Interviewer: The target is a bacterial transcriptional regulator of the TetR family: MGLREEKKAKTKKRISDLATGLFIEKGFANVTVAEIAQKAEVSVPTLFNYFPTKESFVFDEETERERGFLDAVLNRKKGTSILDALLDHGLKSSAFKPEYLNNSGSFRELVQSTPELSAYERQLSMRYEKSLADVLQKEASKKLQRAQAEAIARFLLDAFYRAIDSSNPKATLVSLFKLIKEGWDE

The starting nanobody, numbered sequentially along its chain, is: QWQLVESGGGLVQAGGSLRLSCTASGFTLSNAYVGWYRQTAGNEREWVAFIFDETTTDYADSVKGRFTISRDNAKNTVYLQMNSLKPEDTAVYYCAAIVFADFPFKSFRRYWGQGTPVTVSS

A model of the two together, with the target as the first chain:
């Protein structure tokens, strides 16, 4: 990553975190793009270069995040299963570091209480499900029907959400991946 | 293991000043969204001020011009300087920090202090 792109990514993240904090404290509807621009000390046109919509402030780096979990599968070491590669990818994220494991706050509460954010998240979730299902069908050793690939992708993406909100995030994530690996029949 | 500790509350006459401190242990405040809140009996907590990074601040209308929020990253501490105090400022004051996490999608965690009582006598 070049210096220009590193500075742009840092600025984008700073603005996203500031805007998200404002939405958490004041409510999504009560925070304007102009207020975000003023507090971030940037122009409104500059904000739109980073964030095409108000909802996109909350879901920063969505393409980079998608590429990350797809590449975890595609670039896995020889002998590593798809499930093990995705599990490792999730466990390495900052959300599973000890300083983040006391789940007293809730990103889900912001999103679930805000219809515009919920709608945006559903669109992202469907995009991630589709792209992960594509990679699963390409990489699986046994042929997967499309419905099977989509169901597996949905379960795996949902496992990250459930784990981070649990009392024991790492153990919960491992347990959920074990469930799909072994299959449930009581 | 992760704590926020407020200090500096107490009893003060109207027109007086207090400085509240909020010190974190177990995590770093320098990249956190940090706010001060206050609560009177029977009411919801009300936002008072926030600081994000070194320079980004805002205040509730009821305290603008009287309160100043600031940060000392070397001490991992955020301050609320409260001047020209009024009886209406009487409350339990809390600090809270929001720390954002890297994940397949954005996530955050909020930490609350235990509160420090402030009483402004008329």
């Amino acid at each position: 990553m070049g210096l220009r792109e590193e500075k742009k990514a840092k600025t984008k993240k700073r603005i996203s975190d500031l805007a998200t904090g404002l939405f958490i404290e004041k409510g999504f509807a009560n925070v304007t793009v102009a207020e975000i621009a003023q507090k971030a000390e940037v122009s409104v046109p500059t904000l739109f270069n980073y964030f095409p919509t108000k909802e996109s402030f909350v879901f920063d780096e969505e393409t980079e995040r998608e590429r990350g979990f797809l590449d975890a599968v595609l670039n896995r070491k020889k002998g590593t299963s798809i499930l093990d590669a995705l599990l490792d990818h999730g466990l390495k994220s900052s959300a599973f570091k000890p300083e983040y494991l006391n789940n007293s706050g809730s990103f889900r509460e912001l999103v679930q209480s805000t219809p515009e954010l919920s709608a945006y998240e559903r669109q992202l979730s469907m995009r991630y499900e589709k792209s992960l299902a594509d990679v699963l069908q390409k990489e699986a050793s046994k042929k997967l029907q499309r419905a099977q690939a989509e169901a597996i992708a949905r379960f795996l993406l949902d496992a990250f959400y459930r784990a981070i909100d649990s009392s024991n995030p790492k153990a919960t994530l491992v347990s959920l991946f074990k469930l799909i690996k072994e299959g449930w029949d009581e | 293991q992760w704590q926020l500790v407020e200090s500096g509350g107490g009893l003060v006459q109207a027109g007086g000043s207090l400085r509240l401190s909020c010190t974190a242990s177990g995590f770093t405040l320098s990249n956190a969204y940090v706010g001060w809140y206050r609560q009177t009996a029977g009411n919801e907590r009300e936002w008072v001020a926030f600081i994000f990074d070194e320079t980004t601040t805002d205040y509730a209308d009821s305290v603008k011009g009287r309160f100043t929020i600031s940060r000392d990253n070397a001490k991992n501490t955020v301050y609320l300087q409260m001047n020209s105090l009024k009886p209406e400022d009487t409350a339990v004051y809390y600090c809270a920090a929001i720390v954002f996490a890297d994940f397949p999608f954005k996530s955050f965690r909020r930490y609350w202090g235990q509160g420090t009582p402030v009483t402004v006598s008329s």

Designer: Every structure and binding outcome we discuss is a computational prediction, not a measurement.

Interviewer: Is this binder improved by R110Q?

Designer: It appears so; predicted binding strengthens. Arg110, in the binder's CDR3 loop, forms a salt bridge with target Glu25 and a backbone hydrogen bond to Ser104. Glutamine only grazes the target's Asn103 to Gly105, while binder Trp47 settles against Glu25. The contacts don't make clear why giving up a salt bridge helps. This mutant becomes the incumbent, the design we build on.

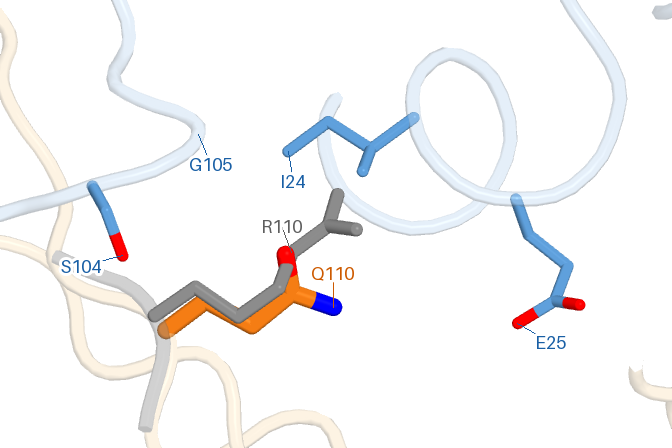
R110Q, with the old side chain gray, the new one orange, and target Ile24, Glu25, Ser104 and Gly105 blue. Here and below, any dashes link polar atoms that lie close in one sampled model; the text follows the consensus of the predictions, so the two can differ.

Interviewer: Could you tell me whether F108Y improves affinity?

Designer: No, predicted affinity is steady. Phe108 in CDR3 rests against target Ile24 and Gly105 to Phe107. Tyrosine keeps most of that, reaches target Leu110 and hydrogen-bonds to the Ser106 backbone. The shared aromatic ring probably does most of the work. The incumbent stays.

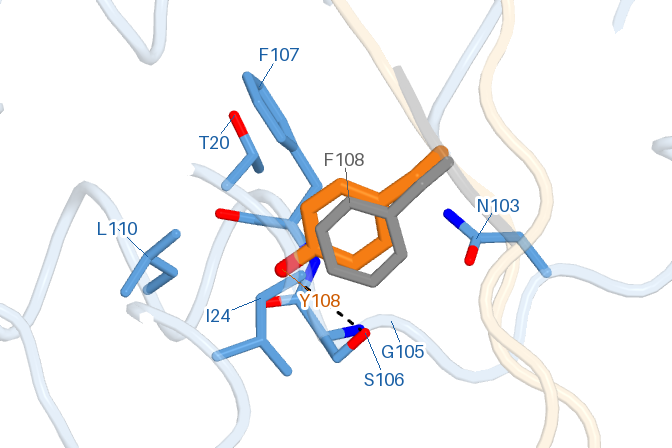
F108Y beside target Ile24, Ser106, Phe107 and Leu110.

Interviewer: I need a binder at least as good as the incumbent. Does F103M clear that bar?

Designer: Yes, it is predicted to match the incumbent, though it doesn't replace it. Phe103 in CDR3 lies against target Phe69, His89, Gly90, Ser93 and Phe160. Methionine instead leans on target Arg65 and makes a backbone hydrogen bond to Ser93. For all its contacts, the ring seems dispensable.

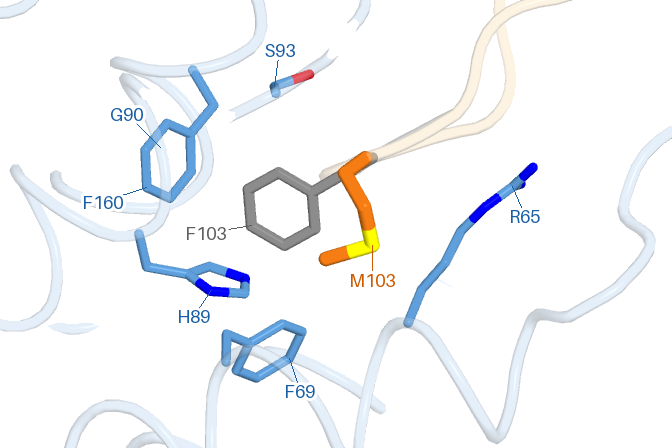
F103M among target Arg65, Phe69, Ser93 and Phe160.

Interviewer: True or false: I98F weakens the binder.

Designer: True, predicted binding is far weaker, so we keep isoleucine. Ile98 in CDR3 meets Ile24 on a target helix, a hydrophobic pairing. With phenylalanine, the binder can't be placed reliably on the target. My inference is that the larger, rigid ring doesn't fit.

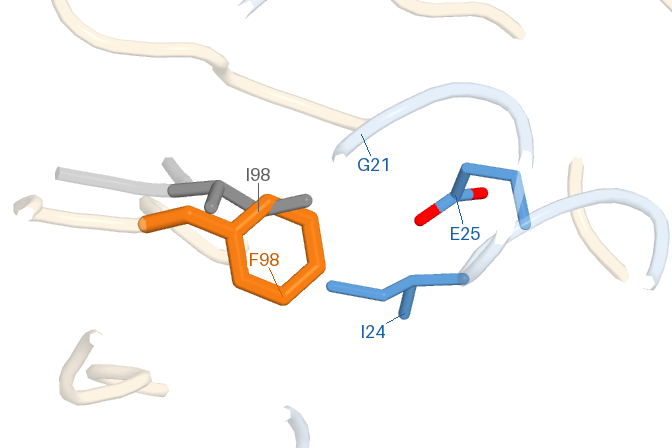
I98F near target Gly21, Ile24 and Glu25.

Interviewer: Does F100A improve the binder?

Designer: It appears not; modelled binding worsens. Phe100 in CDR3 covers target Asp17 and Thr20, whereas alanine scarcely reaches the target. Binder Lys106 also loses its packing against Thr20 and Phe107. A methyl group is probably too small to cover this part of the helix, and phenylalanine stays.

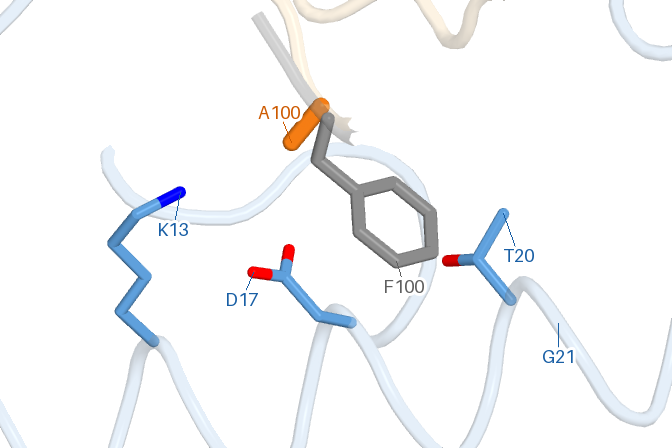
F100A facing target Lys13, Asp17 and Thr20.

Interviewer: Can you say whether K106P raises affinity?

Designer: No, computed affinity holds level. Lys106 in CDR3 forms salt bridges with target Asp17 and Asp60, hydrogen-bonds to Ser16, and touches Thr20 and Phe107. Proline drops the polar bonds and nestles against target Phe59, Arg65 and Phe107. That packing may compensate, since salt bridges must repay the cost of pulling charges out of water. The incumbent is unchanged.

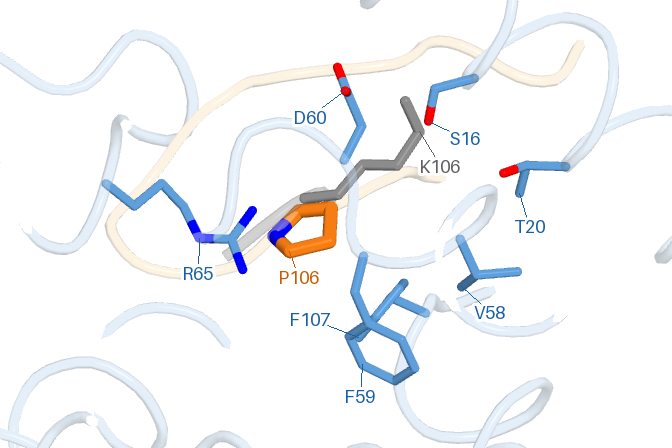
K106P with target Ser16, Phe59, Asp60, Arg65 and Phe107.

Interviewer: Is T56Q at least as good as the incumbent?

Designer: No, it falls short in the prediction and is set aside. Thr56 in CDR2 sits against target Leu18 and Lys39; glutamine only brushes them, along with Arg14 and Ala40. Compact, branched threonine seems to fit better than a longer, flexible polar chain.

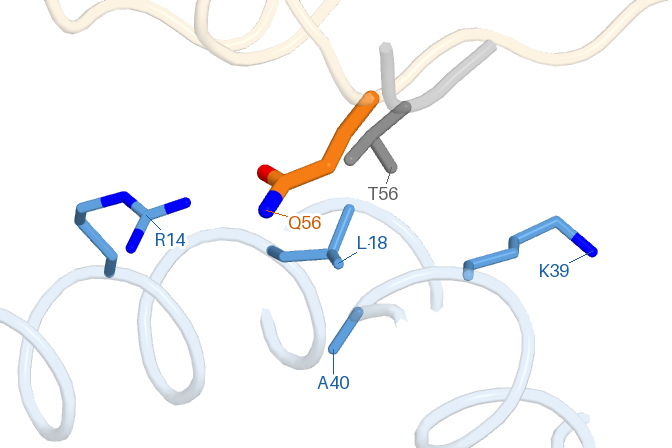
T56Q beside target Arg14, Leu18, Lys39 and Ala40.

Interviewer: True or false: F100I together with F105N makes a weaker binder.

Designer: True, far weaker by prediction, and neither is kept. In the incumbent's CDR3, Phe100 covers target Asp17 and Thr20, and Phe105 contacts Leu124, Tyr128 and Tyr161. The mutant has no trustworthy bound arrangement. Polar asparagine would seem a poor partner for that hydrophobic patch, but I can't separate the two mutations.

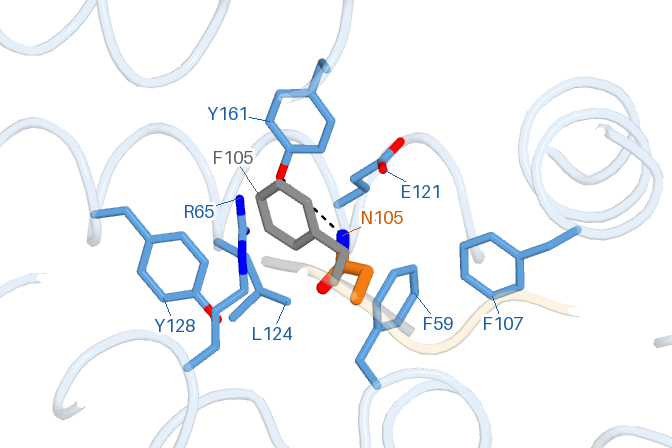
F105N near target Leu124, Tyr128 and Tyr161.

Interviewer: Is the binder improved by T56E?

Designer: It appears not; predicted binding worsens greatly. Threonine's fit against target Leu18 and Lys39 gives way to a complex too uncertain to read. A negative charge might look attractive near target Arg14 and Lys39, but as with glutamine, a long polar chain may simply not suit the spot. Binder Thr56 remains.

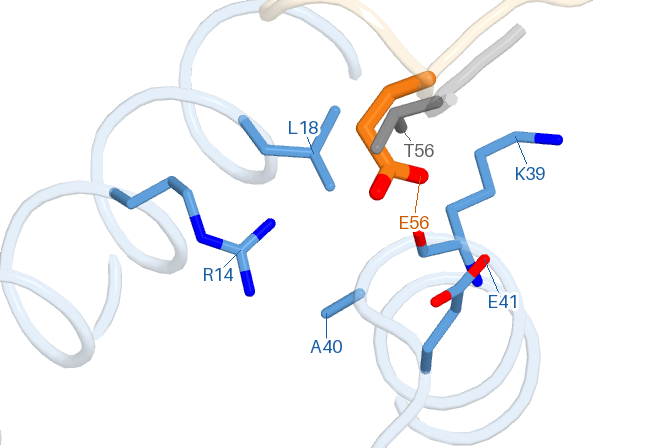
T56E with target Arg14, Leu18, Lys39 and Glu41.

Interviewer: Would you tell me whether A101L with F108Y improves affinity?

Designer: Yes, predicted affinity improves, and both CDR3 mutations join the incumbent. Binder Ala101 touches target Ser94, Ala95 and Tyr100; leucine brings more hydrophobic surface to Ala95 and Tyr100. Binder Tyr108 stays against target Ile24 and Phe107 and hydrogen-bonds to the Leu110 backbone, while binder Phe27 gains contact with Tyr100. Since F108Y alone is neutral, leucine probably supplies the gain, by itself or in concert with tyrosine.

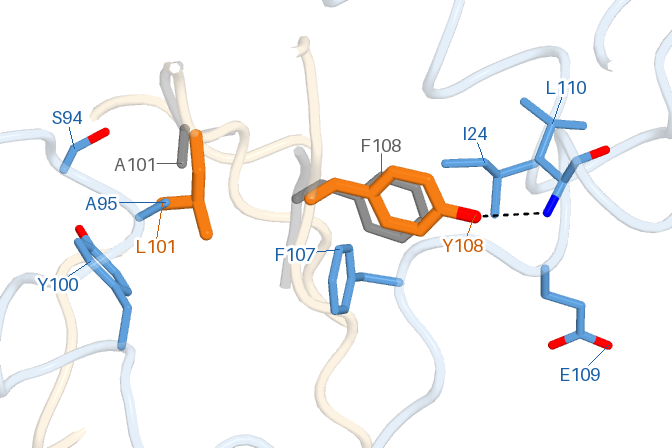
A101L and F108Y with target Ile24, Ala95, Tyr100, Phe107 and Leu110.

Interviewer: With that incumbent as the bar, does K106P clear it?

Designer: Yes, it matches it in the prediction. Proline again trades lysine's bonds to target Ser16, Asp17 and Asp60 for contact with Phe59, Arg65 and Phe107. The exchange looks even in both backgrounds, so we retain lysine.

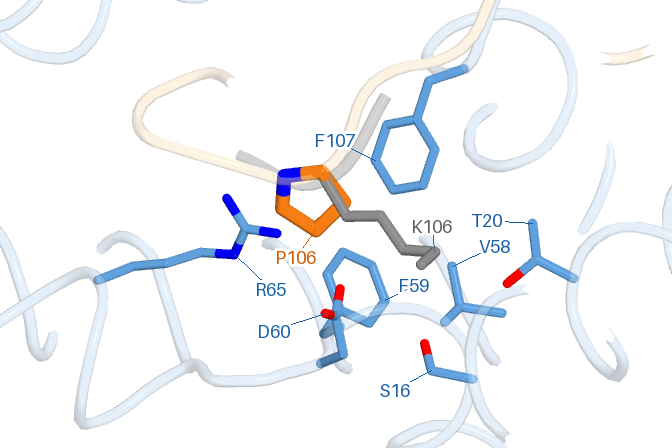
K106P beside target Ser16, Phe59, Asp60, Arg65 and Phe107.

Interviewer: True or false: D102E weakens binding.

Designer: True, it is predicted to weaken. Asp102 in CDR3 hydrogen-bonds to target Ser94 through both side chain and backbone. Glutamate keeps only the backbone's bond and comes close to target Glu61. The extra length probably spoils the geometry and brings like charges together. Aspartate stays.

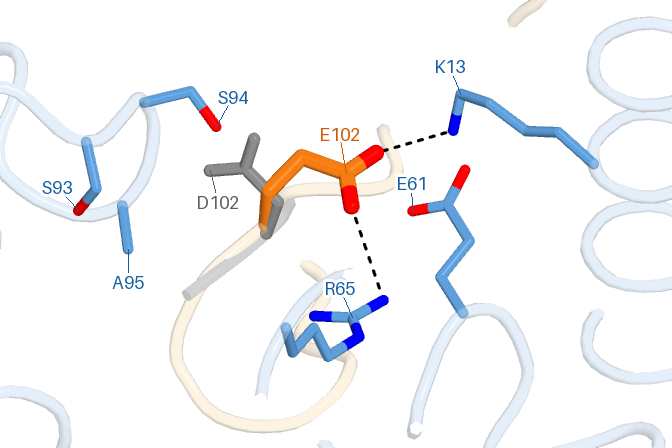
D102E near target Glu61, Arg65, Ser93 and Ser94.

Interviewer: Do T56L and F100H together improve the binder?

Designer: It appears not; computed binding worsens, and both are dropped. Binder Leu56 still touches target Leu18 and Lys39 but lacks the hydrogen bond threonine makes to Arg14 in this incumbent. Binder His100 only skims the target, losing phenylalanine's hold on Asp17 and Thr20, and binder Tyr108 leaves Ile24. The lost packing echoes F100A, but either mutation could be responsible.

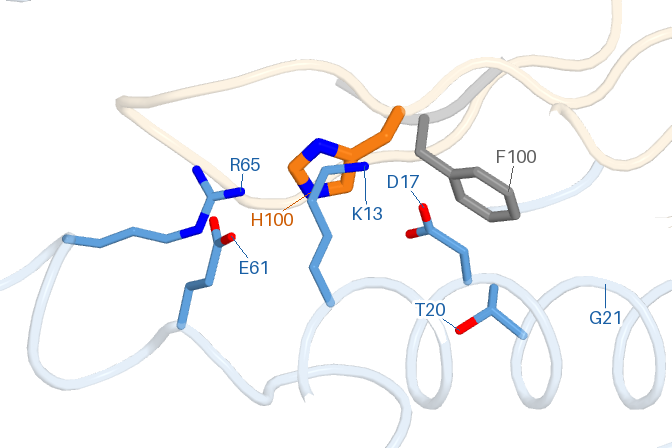
F100H among target Lys13, Asp17, Thr20, Glu61 and Arg65.

Interviewer: I'd like to know whether F103G improves affinity.

Designer: Yes, expected affinity rises, making this the incumbent. Binder Phe103 rests on target Ser93 and Phe160; glycine instead makes a backbone hydrogen bond to Arg65. Binder Pro104 now meets target Phe96, and binder Arg109 gains the Ala95 backbone and Asn102. Given methionine's earlier tie, I suspect that removing the side chain altogether, or glycine's flexibility, lets the loop settle better.

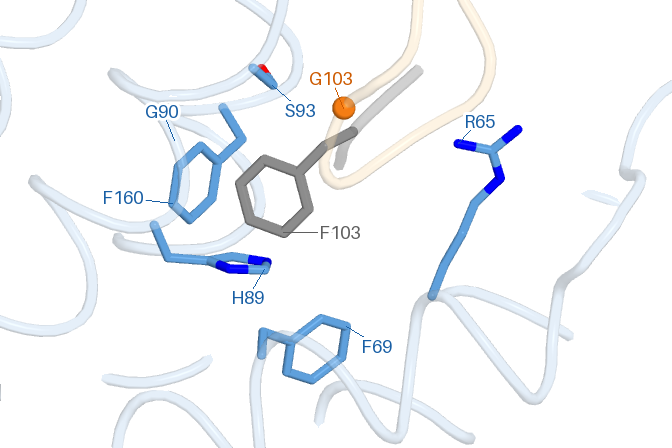
F103G with target Arg65, Ser93 and Phe160.

Interviewer: Does I98H at least equal the incumbent?

Designer: No, it is predicted to fall far short. Histidine hardly touches target Ile24, where isoleucine packs, and hydrogen bonds from binder Asp102 to Ser93 and binder Tyr108 to Ser106 disappear. Taken with I98F, this suggests the site favors an aliphatic shape over a flat ring, polar or not. We keep isoleucine.

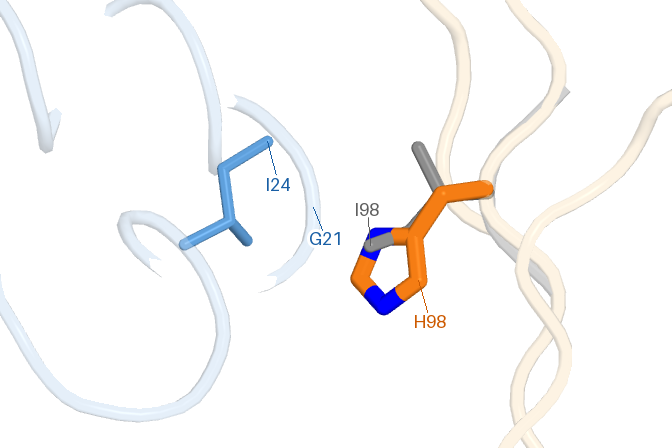
I98H beside target Gly21 and Ile24.

Interviewer: True or false: R109L makes the binder weaker.

Designer: True, modelled binding weakens. Arg109 in CDR3 hydrogen-bonds to the target backbone at Ala95, Tyr100 and Ile164, and lies along Tyr100 and Asn102. Leucine contacts only target Asn103, and the binder shifts, its Leu101 leaving Ser94 and Ala95. Arginine's long reach and hydrogen-bond donors probably hold the loop in position, and it stays.

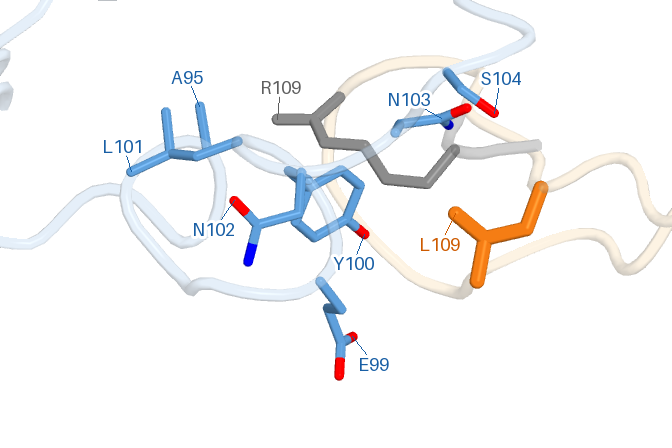
R109L near target Ala95, Tyr100, Asn102 and Asn103.

Interviewer: Is the binder improved by Y111F?

Designer: It appears not; predicted binding barely changes. Tyr111 in CDR3 rests on target Asn103, while phenylalanine only grazes the target's Tyr100 and Leu101. Neither the hydroxyl nor that contact seems to matter much. The incumbent stands.

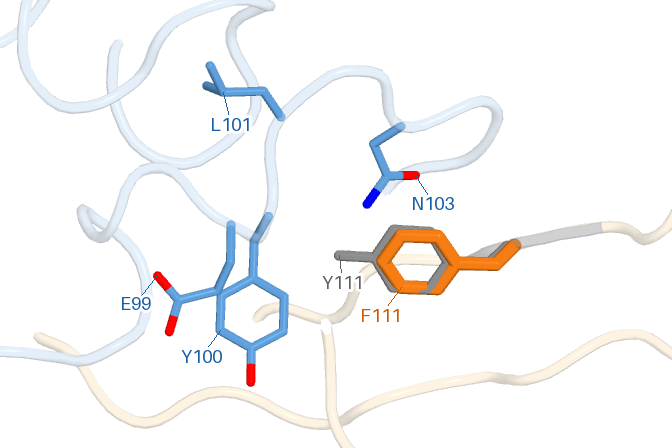
Y111F with target Tyr100, Leu101 and Asn103.

Interviewer: Which design ranks highest overall?

Designer: The one carrying A101L, F103G, F108Y and R110Q. It is predicted to bind far better than the start, with a confidently modelled interface. Its sequence is: QWQLVESGGGLVQAGGSLRLSCTASGFTLSNAYVGWYRQTAGNEREWVAFIFDETTTDYADSVKGRFTISRDNAKNTVYLQMNSLKPEDTAVYYCAAIVFLDGPFKSYRQYWGQGTPVTVSS

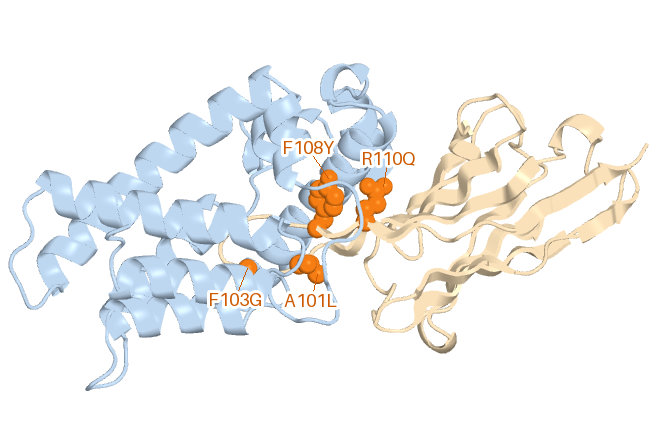
The whole final complex, with the target pale blue, the binder pale orange, and side chains that differ from the start as orange spheres.

Interviewer: What does this target want from a binder?

Designer: The predictions favor close hydrophobic cover of the target helix running through Asp17, Thr20 and Ile24. That means aliphatic Ile98, aromatic Phe100, and phenylalanine or tyrosine at 108 in the binder, with compact Thr56 against target Leu18 and Lys39.

Along the target loop from Ser93 to Asn102, they favor the binder's short Asp102 and long Arg109 for hydrogen bonding, and its Leu101, at least alongside Tyr108, for packing. Glycine is preferred at binder position 103. Nearby, binder Phe105 sits among target Tyr128, Phe160 and Tyr161, although no mutant isolates its contribution. Glutamine is favored over arginine at binder position 110, while 106 tolerates proline and 111 phenylalanine.

They argue against rings at 98, long polar chains at 56, shrinking 100 to alanine, lengthening the acid at 102, and trading the hydrogen bonds at 109 for leucine.